# Substitutions in a minibinder against an Aquificota glycosyl transferase family protein

The target is the glycosyl transferase family 28 C-terminal domain-containing protein from Aquificota bacterium.

Target sequence: MIFVTVGTEKFPFNRLIKAVDLAVGEGRIRDRVFIQMGNSSYVPQFVEYRDFLEFEEMMGMIRRADVVVSHAGIGSFLLCLHLGKVPILFPRRAHLGEHLDDHQMDFVKGVEKLGRALVAYDEKELLQEIERYPRLVTRLKIRVPSQVEKLAVYLEALIGAAGR

Starting binder: MKKAEDYKDPDELFDDLEEYVEYDKNMSKELKDMIYDFIDFIKEFKELSKKEKLKLGKKLEKALKSKPTLNIQDFFNFFP

The two are predicted to dock like this:
């Protein structure tokens, strides 16, 4: 399953939704797709969608997803990494009416340098990253410590101090 | 800890916020761990200026103090 989320911003993100929806309609994406579309006005023709999810529903979708495609909101990104997922980030652009400023563009440039997510800057790259994702994710390292990683480091320190 | 608006060093602010979270007895382990992951990322993320880090820290402080207990849903409502 591919889970797509655009966040809860008041601005529409039709460019992301339409690119994925039409790719399913053309048979380019064969996986099941679910889109959380927020305040976007484009109505998907080929995919399942909801405007908004309850937070636990969103966590469940991210956990079940083979691929997560997300707008480049820092909260959505950190949730993906916390749940052990490497997202494909597609940043909102101010000049397209997708946000007030380009803070998402600035964010993805930094994240891409650290190898913490896949980043697509236009619709062509987005579809390419979706198609290549199963082969790409095995080479990425998650740079944000996970709950399991932090606990393991803490336990090792405690066990070592106790006389190992 | 002093008020978040009085900090000039974002690392000092986030260190104090981590300590605040550590000693909270009502917060779930899952939420604490998510906050630690968020703080660690922001502290190390070089593409954010000191001013931007302080702004994020002030939002986090406000979230942590808005209710006696903070759940994961409330936390993420502050960072859409």

All structures and binding effects here are model predictions, and experiments might show otherwise.

## 1. Phe41 to Leu and Phe79 to Tyr

It would seem that Phe41 to Leu with Phe79 to Tyr lowers predicted affinity, so the starting binder remains the reference. Phe41, in the binder's second helix, lies against target Phe77, Leu78 and Phe107, while loop residue Phe79 only grazes target Gly75. Leucine may underfill that hydrophobic patch, but the candidate has no reliable pose, and the two effects cannot be separated.

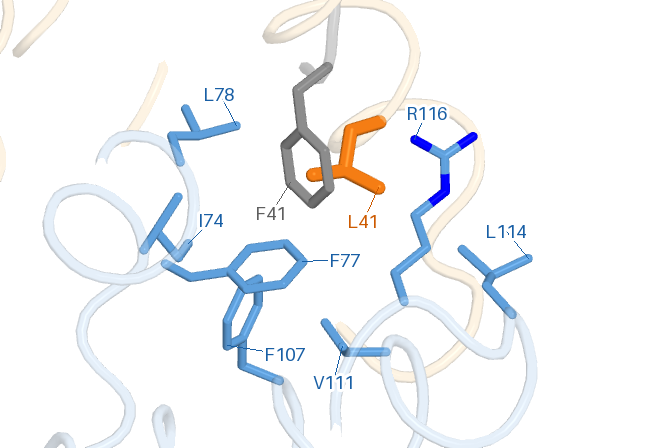
Phe41 to Leu near target Phe77, Leu78 and Phe107, with the old side chain gray, the new one orange and target residues blue. Dashes in these pictures mark polar contacts in a single prediction; the description keeps to bonds found in a majority of the models.

## 2. Glu30 to Ser and Phe38 to Tyr

With Glu30 to Ser and Phe38 to Tyr in place, the binder is predicted to underperform the reference. Both sit in the second helix, where Glu30 forms a salt bridge with target Arg63 and Phe38 rests on target Leu78. Losing the charge or bringing a hydroxyl to a greasy contact could each hurt, though the new placement is too uncertain to tell.

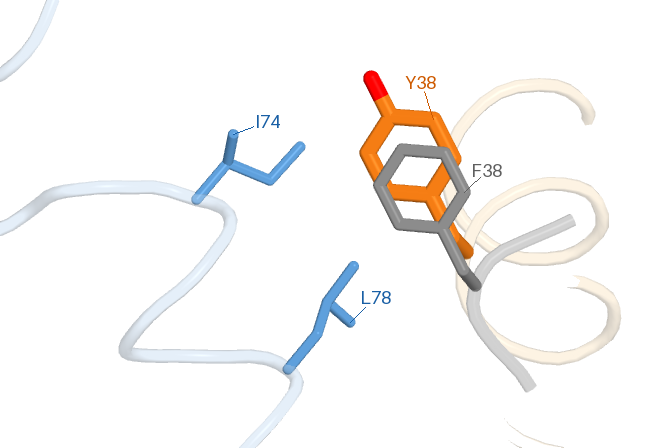
Phe38 to Tyr beside target Ile74 and Leu78.

## 3. Met34 to Ala and Phe79 to Glu

Relative to the reference, Met34 to Ala with Phe79 to Glu probably binds far worse, and the model cannot dock it convincingly. Alanine lacks the reach that lets Met34, in the second helix, meet target His82. Glutamate swaps a ring for a charge near target Gly75. Either could be responsible.

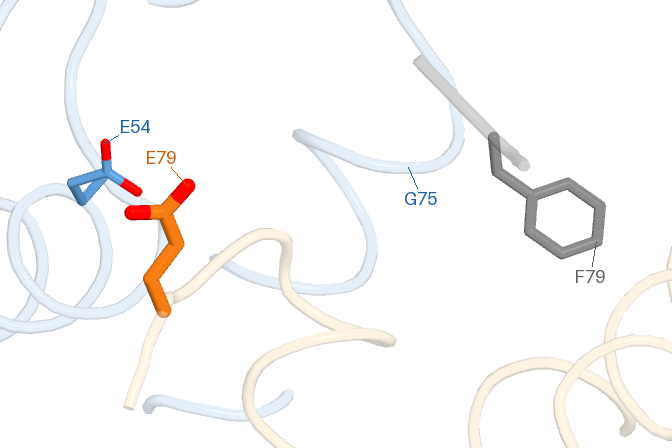
Phe79 to Glu, overlaid on the earlier design's pose, with target Glu54 and Gly75.

## 4. Phe41 to Tyr and Phe45 to His

Phe41 to Tyr with Phe45 to His leaves predicted affinity far lower. Phe45, in the loop after the binder's second helix, covers target Phe107, Gly110, Val111 and Leu114, next to the patch under Phe41. Both substitutions add polar atoms to a nonpolar surface, which may be why no dependable pose emerges.

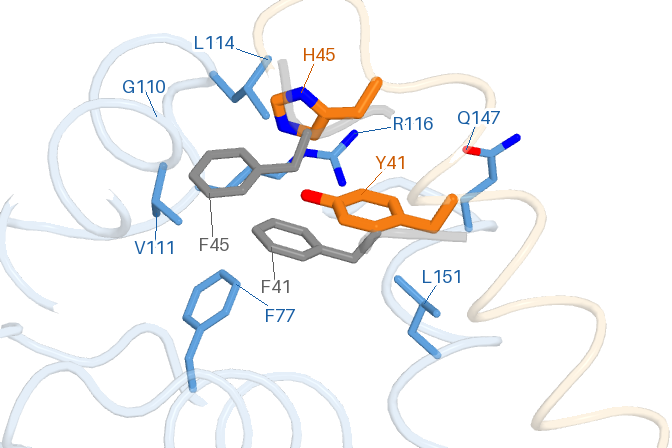
Phe41 to Tyr and Phe45 to His near target Phe77, Gly110, Val111 and Leu114.

## 5. Phe38 to Glu and Glu47 to Ala

With Phe38 to Glu and Glu47 to Ala, the binder is expected to fall far short of the reference. The first puts a charge where a ring met target Leu78. The second removes a binder loop's salt bridge to target Lys113 and trims the side chain lying over target Gly110. Both are plausible costs, but the candidate's pose is unresolved.

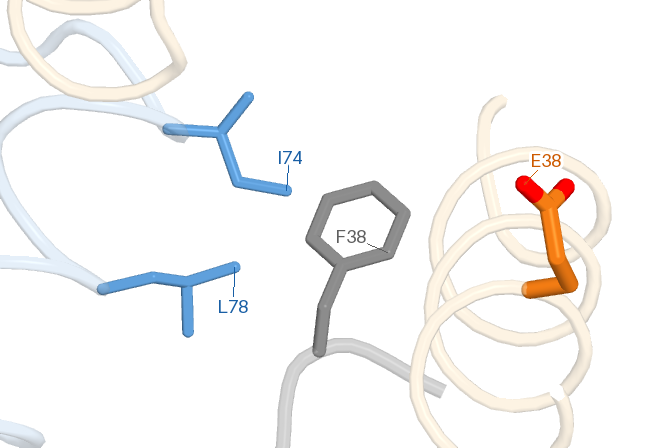
Phe38 to Glu, superimposed on the earlier design's pose, with target Ile74 and Leu78.

## 6. Phe45 to Ile

Compared with the reference, Phe45 to Ile is predicted to bind far better, and this candidate becomes the reference. Isoleucine keeps target Phe107 and Gly110 but gives up Val111 and Leu114. The binder shifts: its Phe38 and Ile42 reach target Ile74, its Glu47 meets target Lys109, and its Glu30 parts from target Arg63. My reading is that a smaller, still hydrophobic side chain lets the whole helix seat better.

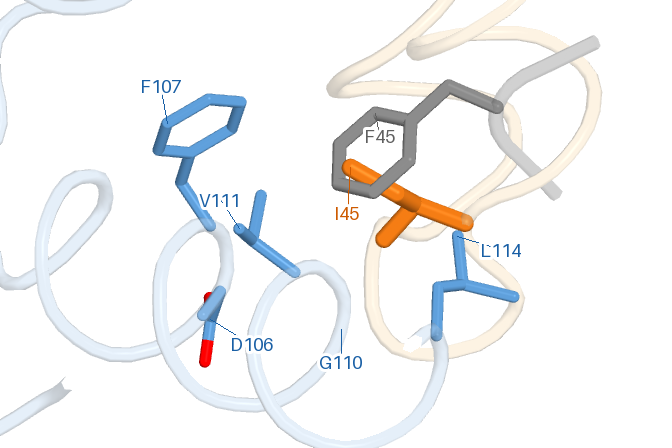
Phe45 to Ile against target Phe107, Gly110, Val111 and Leu114.

## 7. Pro80 to Tyr

It would seem that Pro80 to Tyr sharply lowers predicted affinity. The binder's terminal proline only skims target Thr8, Glu9, His71, Gly73 and Ser76. Tyrosine hydrogen-bonds to target Thr5 and presses against Gly7, Thr8, Met58 and Ser76. These richer contacts do not explain the drop, and the reference keeps proline.

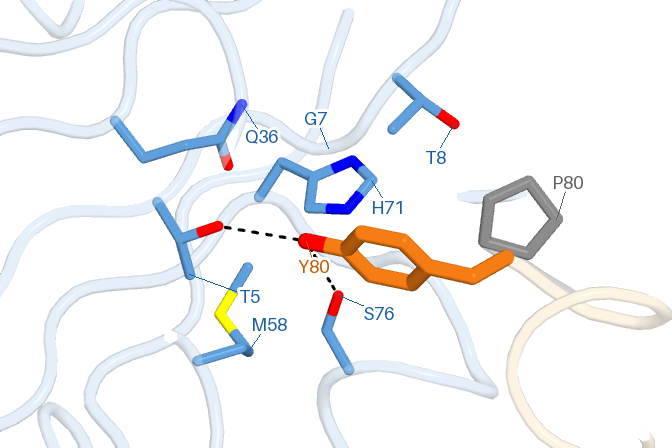
Pro80 to Tyr among target Thr5, Gly7, Thr8, Met58 and Ser76.

## 8. Asp37 to Glu

With Asp37 to Glu in place, the binder appears to roughly match the reference in predicted binding. Asp37, in the second helix, just brushes target Leu78. The longer glutamate leans on it and forms a salt bridge with target Arg116. Exposed salt bridges often add little because water competes for both charges, which may apply here. Aspartate stays.

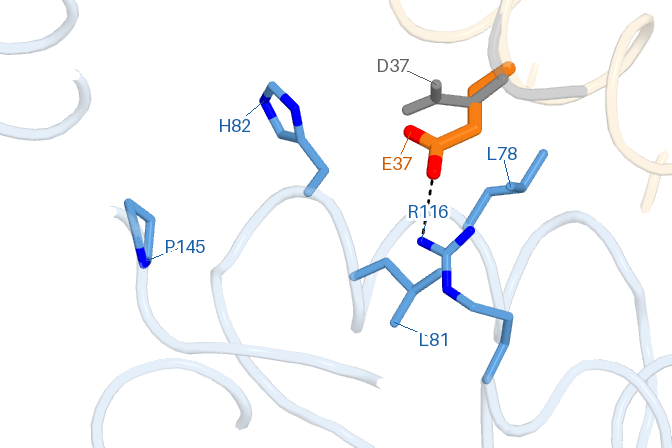
Asp37 to Glu near target Leu78, His82 and Arg116.

## 9. Glu30 to His and Phe76 to Thr

Relative to the reference, Glu30 to His with Phe76 to Thr probably binds better in the model, and both are carried forward. Glu30 hardly reaches target His82, whereas histidine settles against Ala152, Val153 and Glu156 on a target helix. Binder Ser28 also gains a hydrogen bond to that Glu156.

In the binder's fourth helix, Thr76 keeps target Phe55 but loses the ring's contacts with Gly75, Ser76 and Leu79. Binder Ile42 moves from target Ile74 to Phe107, and binder Ile45 picks up target Val111. This candidate alone cannot divide the credit.

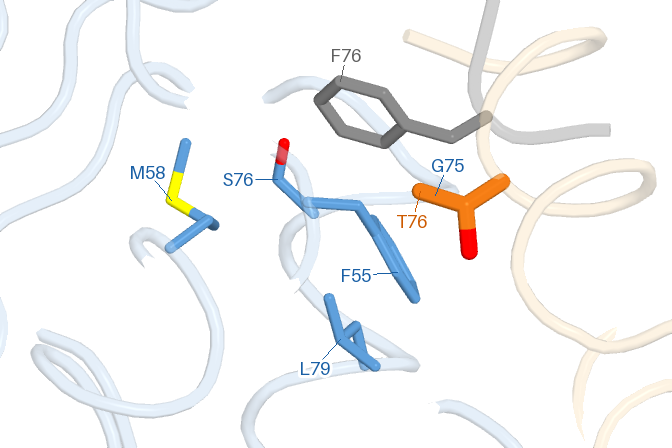
Phe76 to Thr beside target Phe55, Gly75, Ser76 and Leu79.

## 10. His30 to Glu

Reverting His30 to Glu leaves predicted affinity lower, so histidine stays. Glutamate abandons target Ala152, Val153 and Glu156 for His82, and the hydrogen bonds from binder Ser28 and Asp37 disappear. Since Thr76 is unchanged, this isolates a benefit from His30. A likely reason is that its ring can lie on a partly nonpolar patch where target Glu156 would repel an acid.

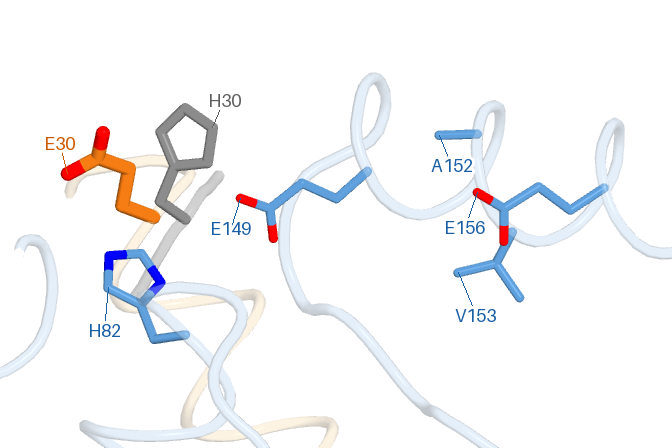
His30 to Glu with target His82, Ala152, Val153 and Glu156.

## 11. Asp37 to Glu and Ile45 to Ser

With Asp37 to Glu and Ile45 to Ser, the binder is predicted to trail the reference badly. Position 37 loses its hydrogen bond to target His82, position 45 leaves target Phe107, Gly110 and Val111, and neither finds a lasting replacement. The pose shifts, pulling binder His30 off target Ala152 and Val153. Glu37 was tolerated in an earlier background, so I suspect the small, polar serine.

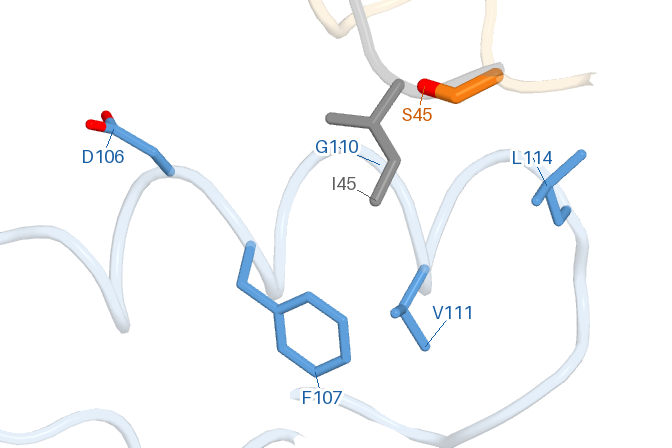
Ile45 to Ser near target Phe107, Gly110 and Val111.

## 12. Glu44 to Ser

Against the reference, Glu44 to Ser is expected to bind about the same and is not kept. Glu44, late in the second helix, rests on target Leu114 and pairs with target Arg116. Serine only grazes Leu114, but binder Asp40 takes over the salt bridge, which may offset the loss.

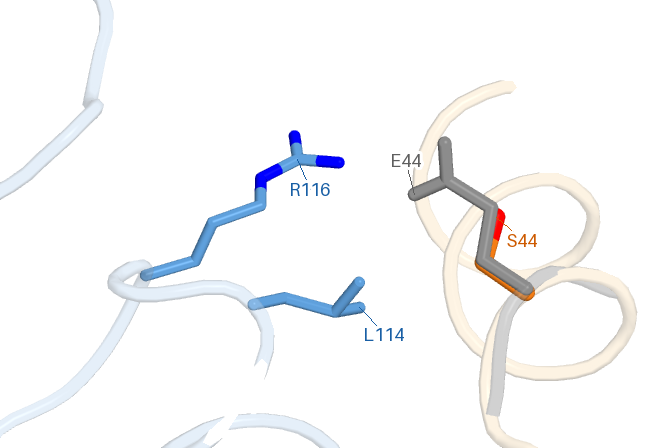
Glu44 to Ser beside target Leu114 and Arg116.

## 13. Met34 to Leu and Phe79 to Leu

It would seem that Met34 to Leu with Phe79 to Leu greatly reduces predicted affinity, leaving no trustworthy pose. Met34 spans target Leu78 and His82, where branched leucine may fit less well. Phe79 hydrogen-bonds to target Gly75 backbone to backbone, which leucine could also do, so that contact does not explain the result.

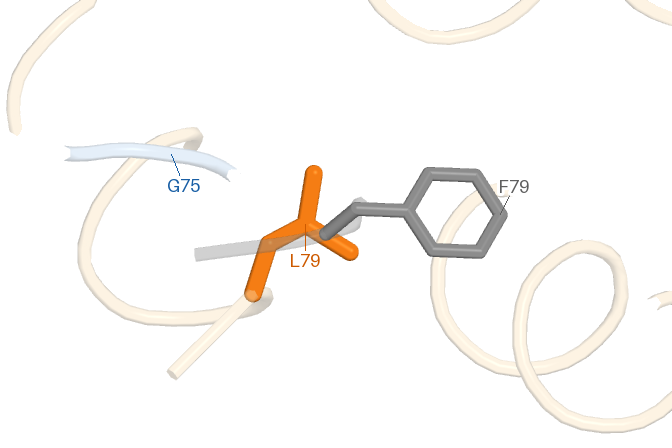
Phe79 to Leu next to target Gly75.

## 14. Phe38 to Leu and Pro80 to Val

With Phe38 to Leu and Pro80 to Val, the modelled binder does far worse than the reference and cannot be placed reliably. Leucine offers less surface to target Ile74 and Leu78 than the ring does. Pro80 makes only glancing contacts, but its rigidity may shape the binder's tail. Neither substitution is isolated.

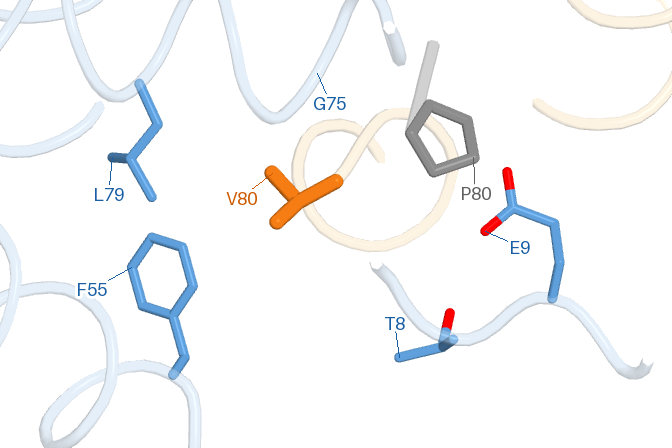
Pro80 to Val near target Thr8, Glu9 and Gly75.

## 15. Asn71 to Met

Relative to the reference, Asn71 to Met is predicted to bind about equally, so asparagine stays. This binder loop position loses its hydrogen bond to the backbone of target Gly160, which methionine merely brushes. Binder Met34 and Thr76 gain contact with target Leu79, perhaps compensating.

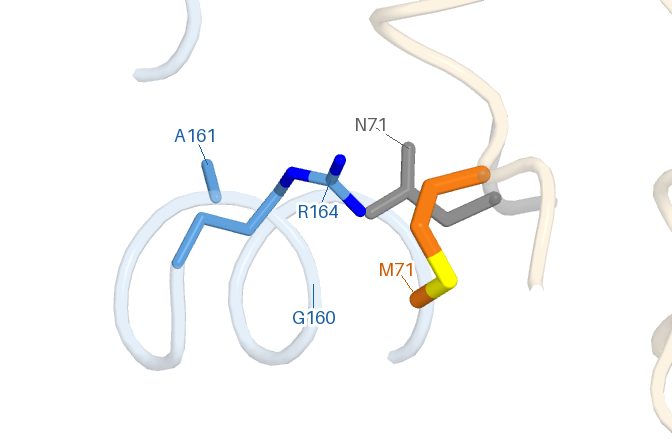
Asn71 to Met with target Gly160, Ala161 and Arg164.

## What the predictions favor for this target

The best design is candidate 9, carrying Glu30 to His, Phe45 to Ile and Phe76 to Thr. It is predicted to bind far better than the start, with a confidently modelled interface.

Final binder: MKKAEDYKDPDELFDDLEEYVEYDKNMSKHLKDMIYDFIDFIKEIKELSKKEKLKLGKKLEKALKSKPTLNIQDFTNFFP

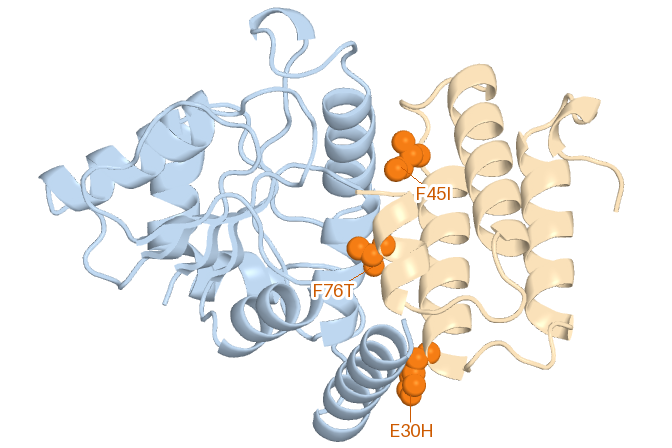
The final complex, with the target pale blue, the binder pale orange and side chains that differ from the start as orange spheres.

The predictions favor a hydrophobic face on the binder's second helix and the loop after it. Met34, Phe38, Phe41, Ile42 and Ile45 together cover target Ile74, Phe77, Leu78, Phe107 and Val111. The clearest preferences are isoleucine over phenylalanine at binder position 45, and histidine over glutamate at 30, facing target Ala152, Val153 and Glu156.

Around that core, binder Ser28 and Asp37 hydrogen-bond to target Glu156 and His82, and binder Glu47 pairs with target Lys113. Binder Gln73 and Thr76 meet target Phe55, although threonine's own benefit is unproven. Binder positions 44 and 71 each tolerate the one alternative tried.

The predictions argue against tyrosine at binder position 80, despite its added contacts, and against shrinking the core residues further or making them polar. They also favor keeping the binder's Met34, Phe38, Phe41 and Phe79, with the caveat that these were only ever changed alongside another residue.